# A minibinder against a Ciona DNA polymerase

The target is a DNA-directed DNA polymerase from Ciona intestinalis, possibly just one domain of it. The site is a stretch of strands and connecting loops beside a patch of helices.

Target sequence: ANPRPVKLKLEKIYQPCILQTKKRYVGYAYESEDQIEPIFDAKGIETVRRDGCPAVSKILEKSLHTLFKTRDVSKVKSYVEQQCSKLLDGRSTVKDCTIAKEYRGAKYYKPGAVVPALVLARKMMAVDKRSEPRVGERVPYIVVHGAPGTPLFQLVHPPQDLISDLGLRLNGAYYVTKMVLPALDRMMSLLGVDVFQWLRDMPRSGRLTTHRLQLDH

Starting binder, 64 residues: MSEDFDLEDLSLASVRRGGKIRVEEYVSEDGDRYLIVSMPAYDPERPNPAIRRLGTIAIFKIEE

The predicted pose of the binder on its target:
């Protein structure tokens, strides 16, 4: 029997794109022939995730726009270095550095757990026992500077503490090394780019020397 | 256009390759068939190896 003719209906074009997995991809999407400007379409990456902070999503999104529009990794590097310097210099806003994590309820956590949402919930309840976040509520916090080796649970504070306690400073190194660069690395490594090398290559301003040594170890 | 098209919902049925072009057939849970054509981007004026991983993906629905 003769096969019946088949037709192909264009559903979507991503150009350019980075496809990590079916659950994690990003690209400029065109969904029809008459579309002049692409839609920035992202799935599962940190530009759309709810469990980070605006600094991460903004830096990742702008980095991807720069990469897609210019096809020039050096321009992405320059932008990322500039943004990392901003974080390390303490020039980022509290809002941009506020992380929000889901509180799962006290019974969910294993005995001895010290994850940020739980630590913040305990701090709130120490002041007012009725202030426990609801299960599923996103608890906002910031990460402040501390001595090298200090565990994360000792560095998490409600955002308002930065305003009321003049001794506290945002932990720029944490945001760069534990949030921004890992998020970029998950996409840029697919292109053969080591974004952690960019941190090691940054100009000697004095603030990055300790972090460079820590990364090498 | 506004539909939430999601690659996660597709299952791979076949793969064919021709040089840098890959053609994959996928099937949805509802039995709809899709053809995904992919190829890496190439810019001869900018031969950066990282840029070779910036691709193009065209997704077609197969209608019989």
């Amino acid at each position: 029997a003769n096969p019946r003719p088949v037709k192909l209906k264009l559903e979507k074009i991503y150009q350019p794109c980075i496809l990590q997995t079916k659950k994690r991809y990003v690209g400029y999407a065109y969904e029809s022939e008459d579309q002049i400007e692409p839609i920035f379409d992202a799935k599962g990456i940190e530009t759309v995730r709810r469990d980070g902070c605006p600094a991460v999503s903004k830096i990742l999104e702008k980095s991807l726009h720069t990469l897609f529009k210019t096809r020039d990794v050096s321009k992405v590097k320059s932008y990322v270095e500039q943004q990392c310097s901003k974080l390390l210099d303490g020039r980022s806003t509290v809002k941009d550095c506020t992380i929000a994590k889901e509180y799962r309820g006290a019974k969910y956590y294993k005995p001895g757990a010290v994850v940020p949402a739980l630590v913040l919930a305990r701090k709130m309840m120490a002041v007012d026992k009725r202030s426990e976040p609801r299960v599923g509520e996103r608890v906002p916090y910031i990460v402040v500077h501390g001595a090298p080796g200090t565990p994360l649970f000792q560095l998490v504070h409600p955002p308002q503490d930065l305003i009321s306690d003049l001794g506290l400073r945002l932990n720029g190194a944490y945001y760069v090394t534990k949030m921004v660069l890992p998020a970029l690395d998950r996409m840029m490594s697919l292109l053969g780019v080591d974004v952690f090398q960019w941190l090691r290559d940054m100009p000697r301003s004095g603030r990055l020397t300790t972090h460079r040594l820590q990364l090498d170890h | 256009m506004s539909e939430d098209f999601d690659l996660e919902d597709l299952s791979l049925a076949s793969v064919r390759r021709g040089g840098k072009i890959r053609v994959e057939e996928y099937v949805s849970e509802d039995g709809d068939r899709y053809l995904i054509v992919s190829m890496p981007a190439y810019d001869p004026e900018r031969p950066n190896p990282a840029i070779r991983r910036l691709g193009t993906i065209a997704i077609f629905k197969i209608e019989e």

All structures and binding effects here are computed predictions that only experiments could confirm.

The binder's fourth strand pairs with the target backbone between K7 and C17. Binder L54 sits by the target's helices, and an early binder loop meets target K22, K23 and Y25. Each variant is built on and compared with the template, the best design so far. Mutations always refer to the binder.

## The paired strand and the tail

We begin with F60R+K61L+E63V. F60 lies against target L8, K9 and L10, while K61 and E63 pair with the target backbone and touch its E11 and K9, respectively. Honestly, this mutant looks like a step backward in the prediction. The model cannot place it confidently. Putting a charge against leucines and removing two potentially complementary charges could each contribute.

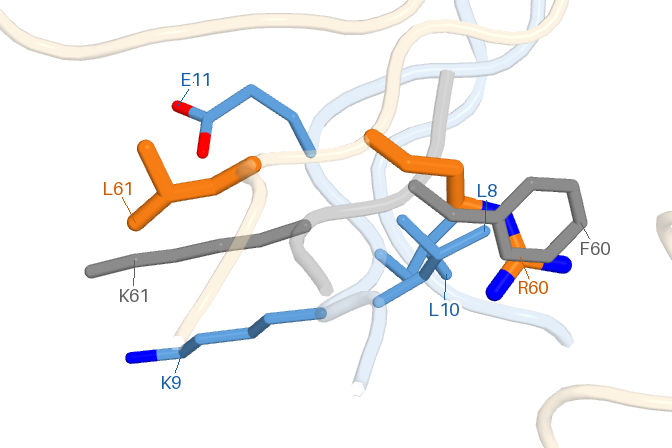
F60R and K61L near target L8, K9, L10 and E11, with old side chains gray, new ones orange and target residues blue. Each close-up shows one of several predicted models, with close polar atoms joined by dashes; the text follows the consensus of the predictions, so the two can differ.

In V15S+E64N, V15 has no steady target contact and the terminal E64 grazes target P5. Where these mutations are made, predicted affinity climbs, and the variant becomes the template. S15 stays out of contact and N64 only brushes target R4, so the contacts do not explain the gain.

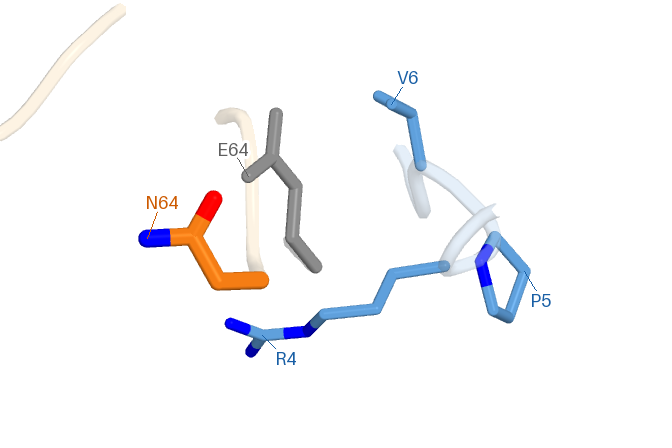
E64N beside target R4, P5 and V6.

## The loops and the helical patch

E8F+L54H changes E8, which rests on target K23, and L54, which nestles among target P16, I18, L67, F68 and L191. Our model estimates that the pair diminishes binding. No reliable pose emerges. A polar histidine probably suits that greasy patch poorly, though E8F may share the blame.

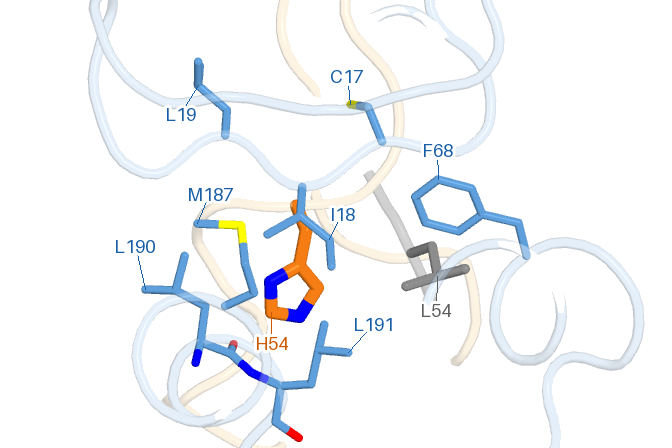
L54H, overlaid on the earlier design's pose, near target I18, F68, L190 and L191.

F5V+D6E alters two light contacts: F5 with target K12, Y25 and K43, and D6 with target K22, Y25 and K43. The pair appears neutral for computed binding, so the template stays. V5 skims target E11 and K12, and E6 settles against target K43, perhaps helped by its longer reach.

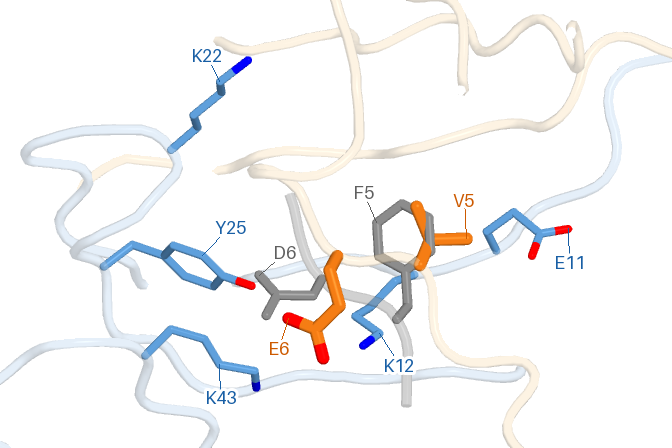
F5V and D6E near target E11, K12, K22, Y25 and K43.

L54E+I62L changes the leucine in the hydrophobic patch, along with I62, which lies on target L8. For this binder, the predicted association is disfavored relative to the template. Its placement is uncertain. Burying a carboxylate seems likelier to be costly than exchanging two similar hydrocarbons, but neither mutation is tested alone.

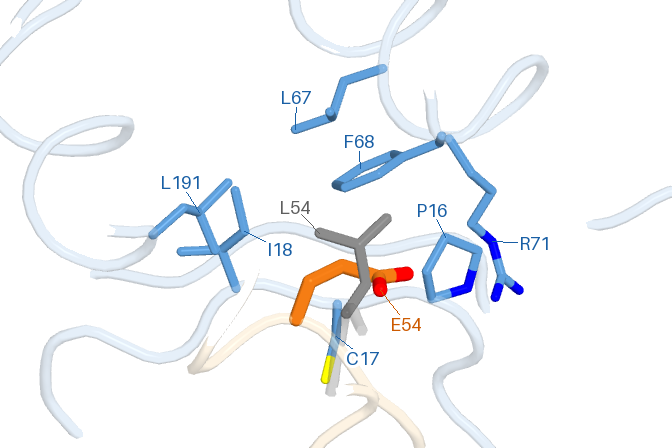
L54E among target P16, I18, L67, F68 and L191.

## The middle of the paired strand

I57Q+I59F+K61M changes three backbone-paired residues. The I57 side chain covers target Y14, C17 and L19, I59 touches target Y14, and K61 touches target E11. For this variant, the modelled interface binds far worse, with no dependable pose. Isoleucine branches close to the backbone and favors strands, so replacing both may loosen the pairing as well as the packing.

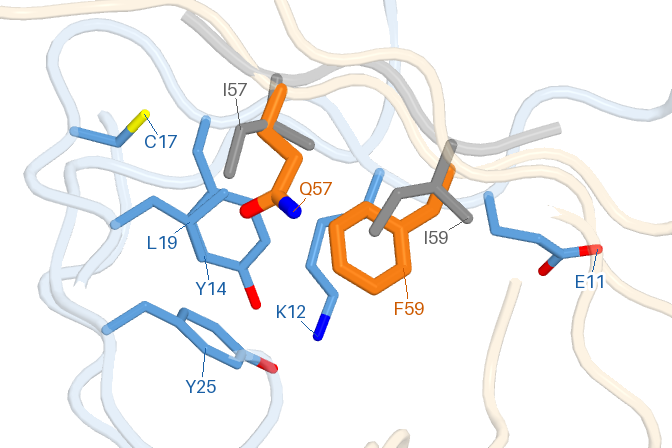
I57Q and I59F near target K12, Y14, C17 and L19.

I59S+K61Y keeps I57 but again replaces the residues facing target Y14 and E11. The mutant looks like a large step backward in the prediction, and the model finds no convincing placement. Serine offers the target tyrosine little surface. Every variant lacking K61 also fares poorly, suggesting that its charge helps, although it never changes alone.

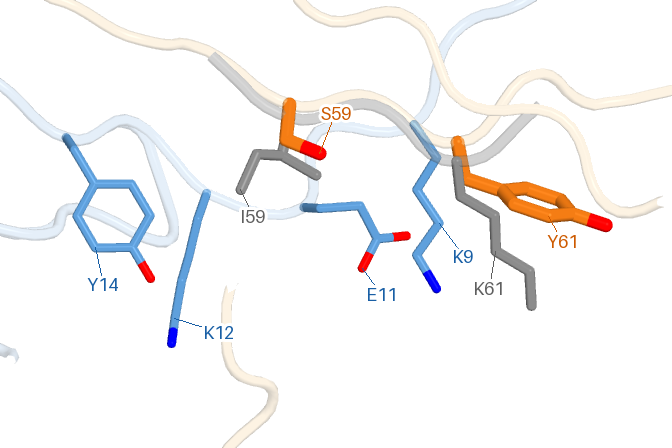
I59S and K61Y near target K9, E11, K12 and Y14.

In A50L+F60L, A50 has no steady contact and F60 spans target L8, K9 and L10. With these mutations, predicted affinity slips. L60 keeps both target leucines but loses K9, while L50 grazes target L191 and binder I59 picks up target K12. A broad ring may cover this surface better, though A50L could also matter.

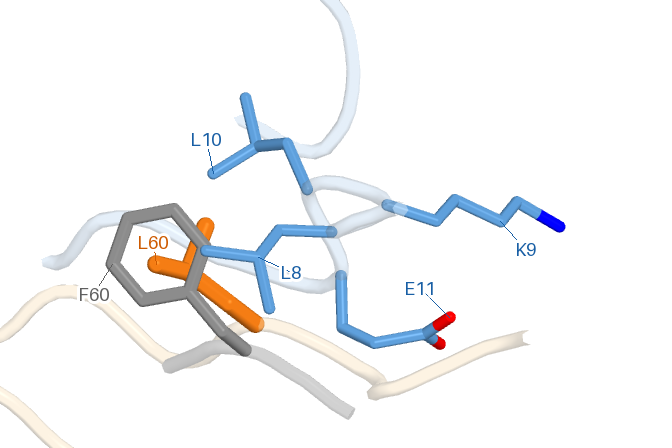
F60L against target L8, K9, L10 and E11.

## The approach to the strand and the flanking loops

F5Y+L54A changes the lightly engaged F5 and the leucine facing target P16, I18 and the helices. Our model estimates weaker binding and settles on no clear pose. Alanine probably leaves the patch underfilled. Together with the histidine and glutamate variants, this suggests that position 54 needs both bulk and nonpolar character.

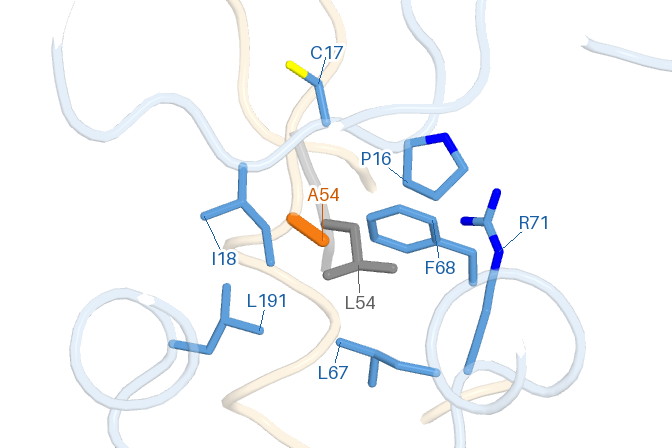
L54A among target P16, I18, L67, F68 and L191.

In E3R+G55L, E3 barely reaches target E31, and G55 forms a backbone hydrogen bond with target C17. The pair appears to boost computed binding and is carried into the template. L55 keeps that bond and adds packing on target L19, while R3 brushes target E11. Binder D6 gains a hydrogen bond to target Y25, though binder Y34 loses target E11 and binder L54 loses target L67 and F68. Leucine may add nonpolar cover and steady the strand, but R3 could contribute too.

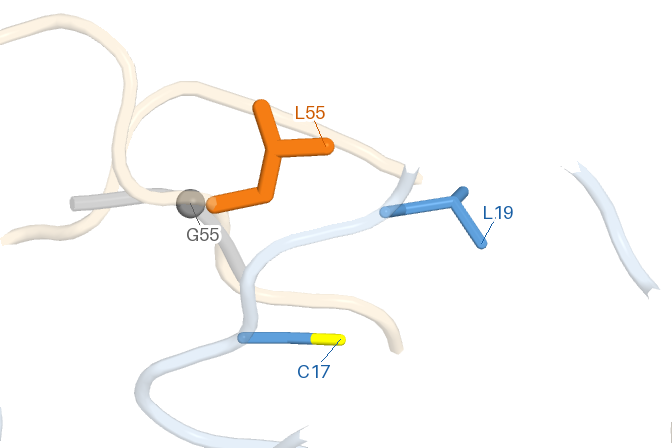
G55L beside target C17 and L19.

S11D+K20D changes S11, which grazes target K22, and K20, which has no steady contact. The predicted association is on par with the template, which we keep. D11 forms a salt bridge with target K22, and D20 stays out of contact. Exposed salt bridges often do little more than repay the cost of displacing water.

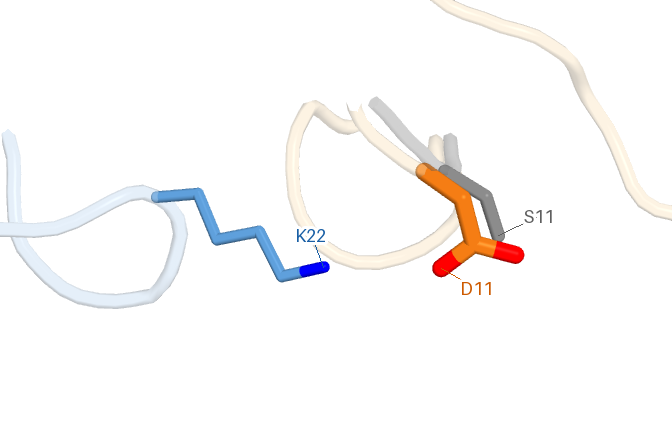
S11D beside target K22.

Next is D6E+R17Q+R46E. D6 hydrogen-bonds to target Y25 and rests on target K43, R17 has no steady contact, and R46 skims target T70 and R71. The modelled interface binds better, making this the template. E6 only grazes target K43, and neither Q17 nor E46 holds a contact. Elsewhere, binder A41 gains a backbone hydrogen bond to target Q15, and binder Y42 settles on target P16 and R71. Removing positive charge near target R71 may let that loop approach, but no mutation is isolated.

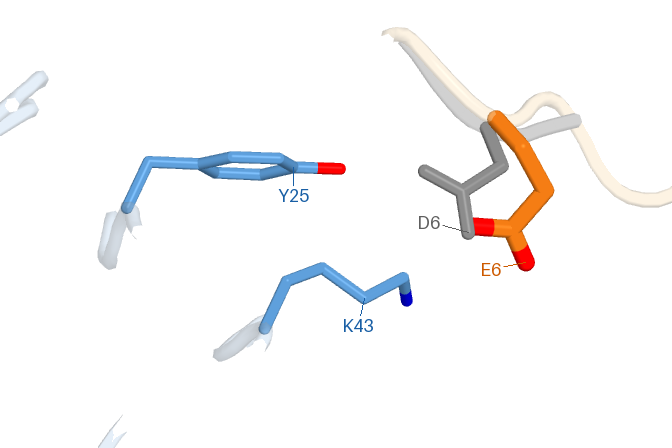
D6E near target Y25 and K43.

## Around the target's strand

In A41L+I59Y, A41 bonds to target Q15 and touches target P16, while I59 lies on target Y14. Honestly, the prediction looks like a step backward. L41 touches both former partners but loses the hydrogen bond. Y59 keeps the backbone pairing and lies against target K12 and Y14. Binder Y42 gains a hydrogen bond to target R71 but leaves target P16, binder L55 meets target C17, and binder I57 loses target Y14. The bulkier residues may be displacing useful neighbors.

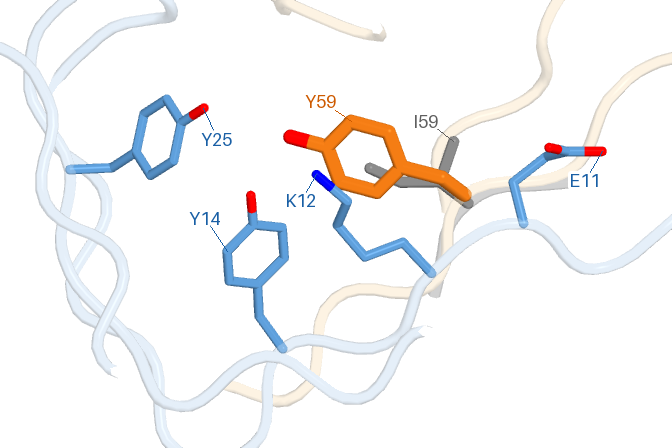
I59Y near target E11, K12, Y14 and Y25.

F5V+E8A+F60Y changes F5, barely touching target K12, E8 on target K23, and F60 on target L8, K9 and L10. Predicted affinity is preserved, and the template stands. Y60 keeps the same partners, consistent with an aromatic ring suiting this spot. V5 and A8 make backbone hydrogen bonds to target K12 and K22, respectively. Binder E6 rests on target K43, while binder I59 loses target Y14.

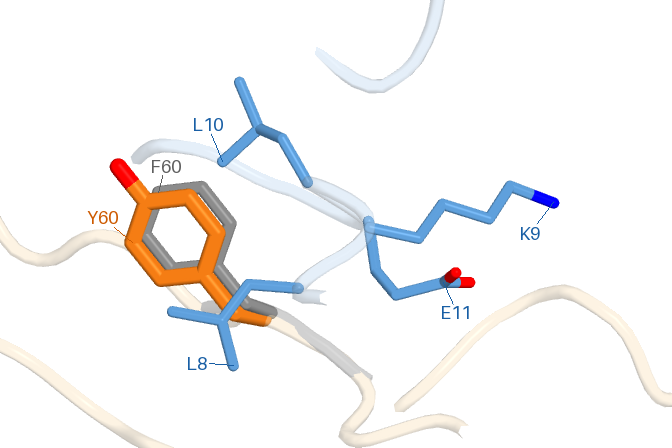
F60Y against target L8, K9, L10 and E11.

## The rim

In Y26W+S38I, Y26 grazes target K22 and S38 has no steady contact. Our model estimates essentially unchanged binding, so neither mutation is kept. W26 lies against target K22 and I38 stays clear. Binder F5 now rests on target K12, and binder E8 gains a backbone bond to target K22. These flexible lysines may offer little reward for extra contact.

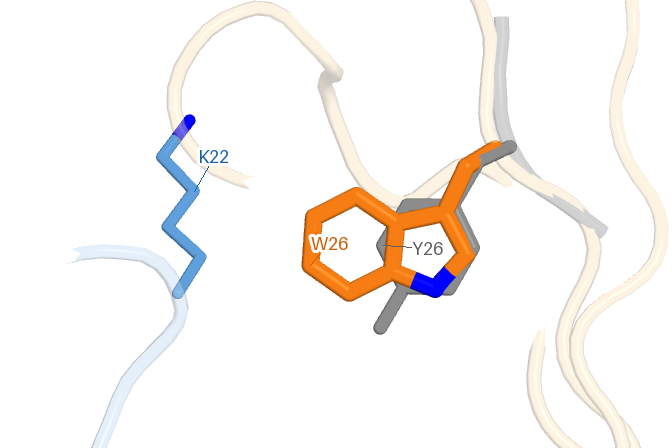
Y26W beside target K22.

D4P+F5V changes D4, which has no steady contact, and F5, which brushes target K12. The pair appears neutral for computed binding and is not adopted. P4 meets target E31 and V5 makes a backbone bond to target K12, but binder I59 loses target Y14. Small gains and losses may cancel.

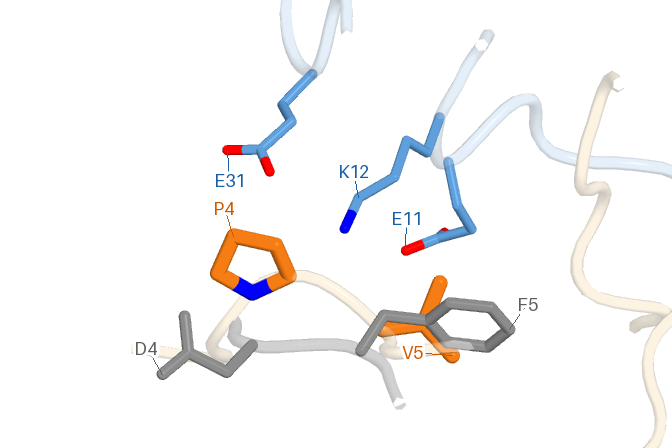
D4P and F5V near target E11, K12 and E31.

## What the target asks of a binder

The best design carries E3R+D6E+V15S+R17Q+R46E+G55L+E64N. It is predicted to bind far better than the start, with a confidently modelled interface.

Final sequence: MSRDFELEDLSLASSRQGGKIRVEEYVSEDGDRYLIVSMPAYDPEEPNPAIRRLLTIAIFKIEN

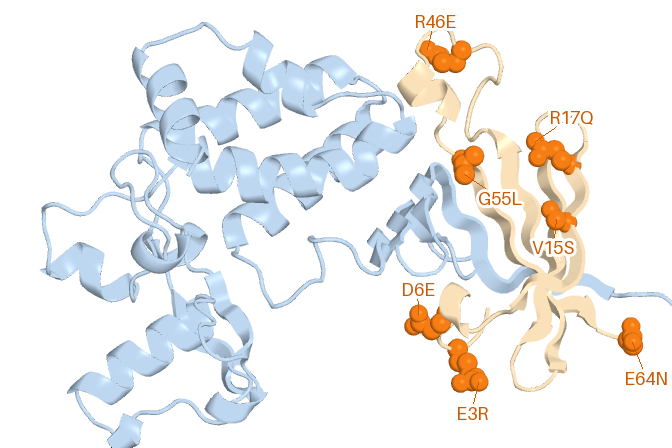
The final complex, with the target pale blue, the binder pale orange and side chains that differ from the start as orange spheres.

The predictions favor a strand that pairs with the target backbone through binder positions 55, 57, 59, 61 and 63. Along it, they favor isoleucines at 57 and 59 over target Y14, phenylalanine or tyrosine at 60 over target L8 to L10, and lysine at 61 beside target E11. Position 54 appears to need a sizeable hydrophobic residue against target P16, I18 and L191. Leucine suits 55, although its contact with target L19 does not persist in the final model.

Support comes from binder A41 and Y42 around target Q15, P16 and R71, binder R53 bonding to the backbone of target L191, and binder L7 on target K22 and Y25.

Because mutations come in groups, these preferences remain inferences. The predictions discourage polar or tiny residues at 54, losing the ring at 60, and replacing the strand's isoleucines or K61. Extra contacts with target K12 and K22 bring no clear predicted benefit.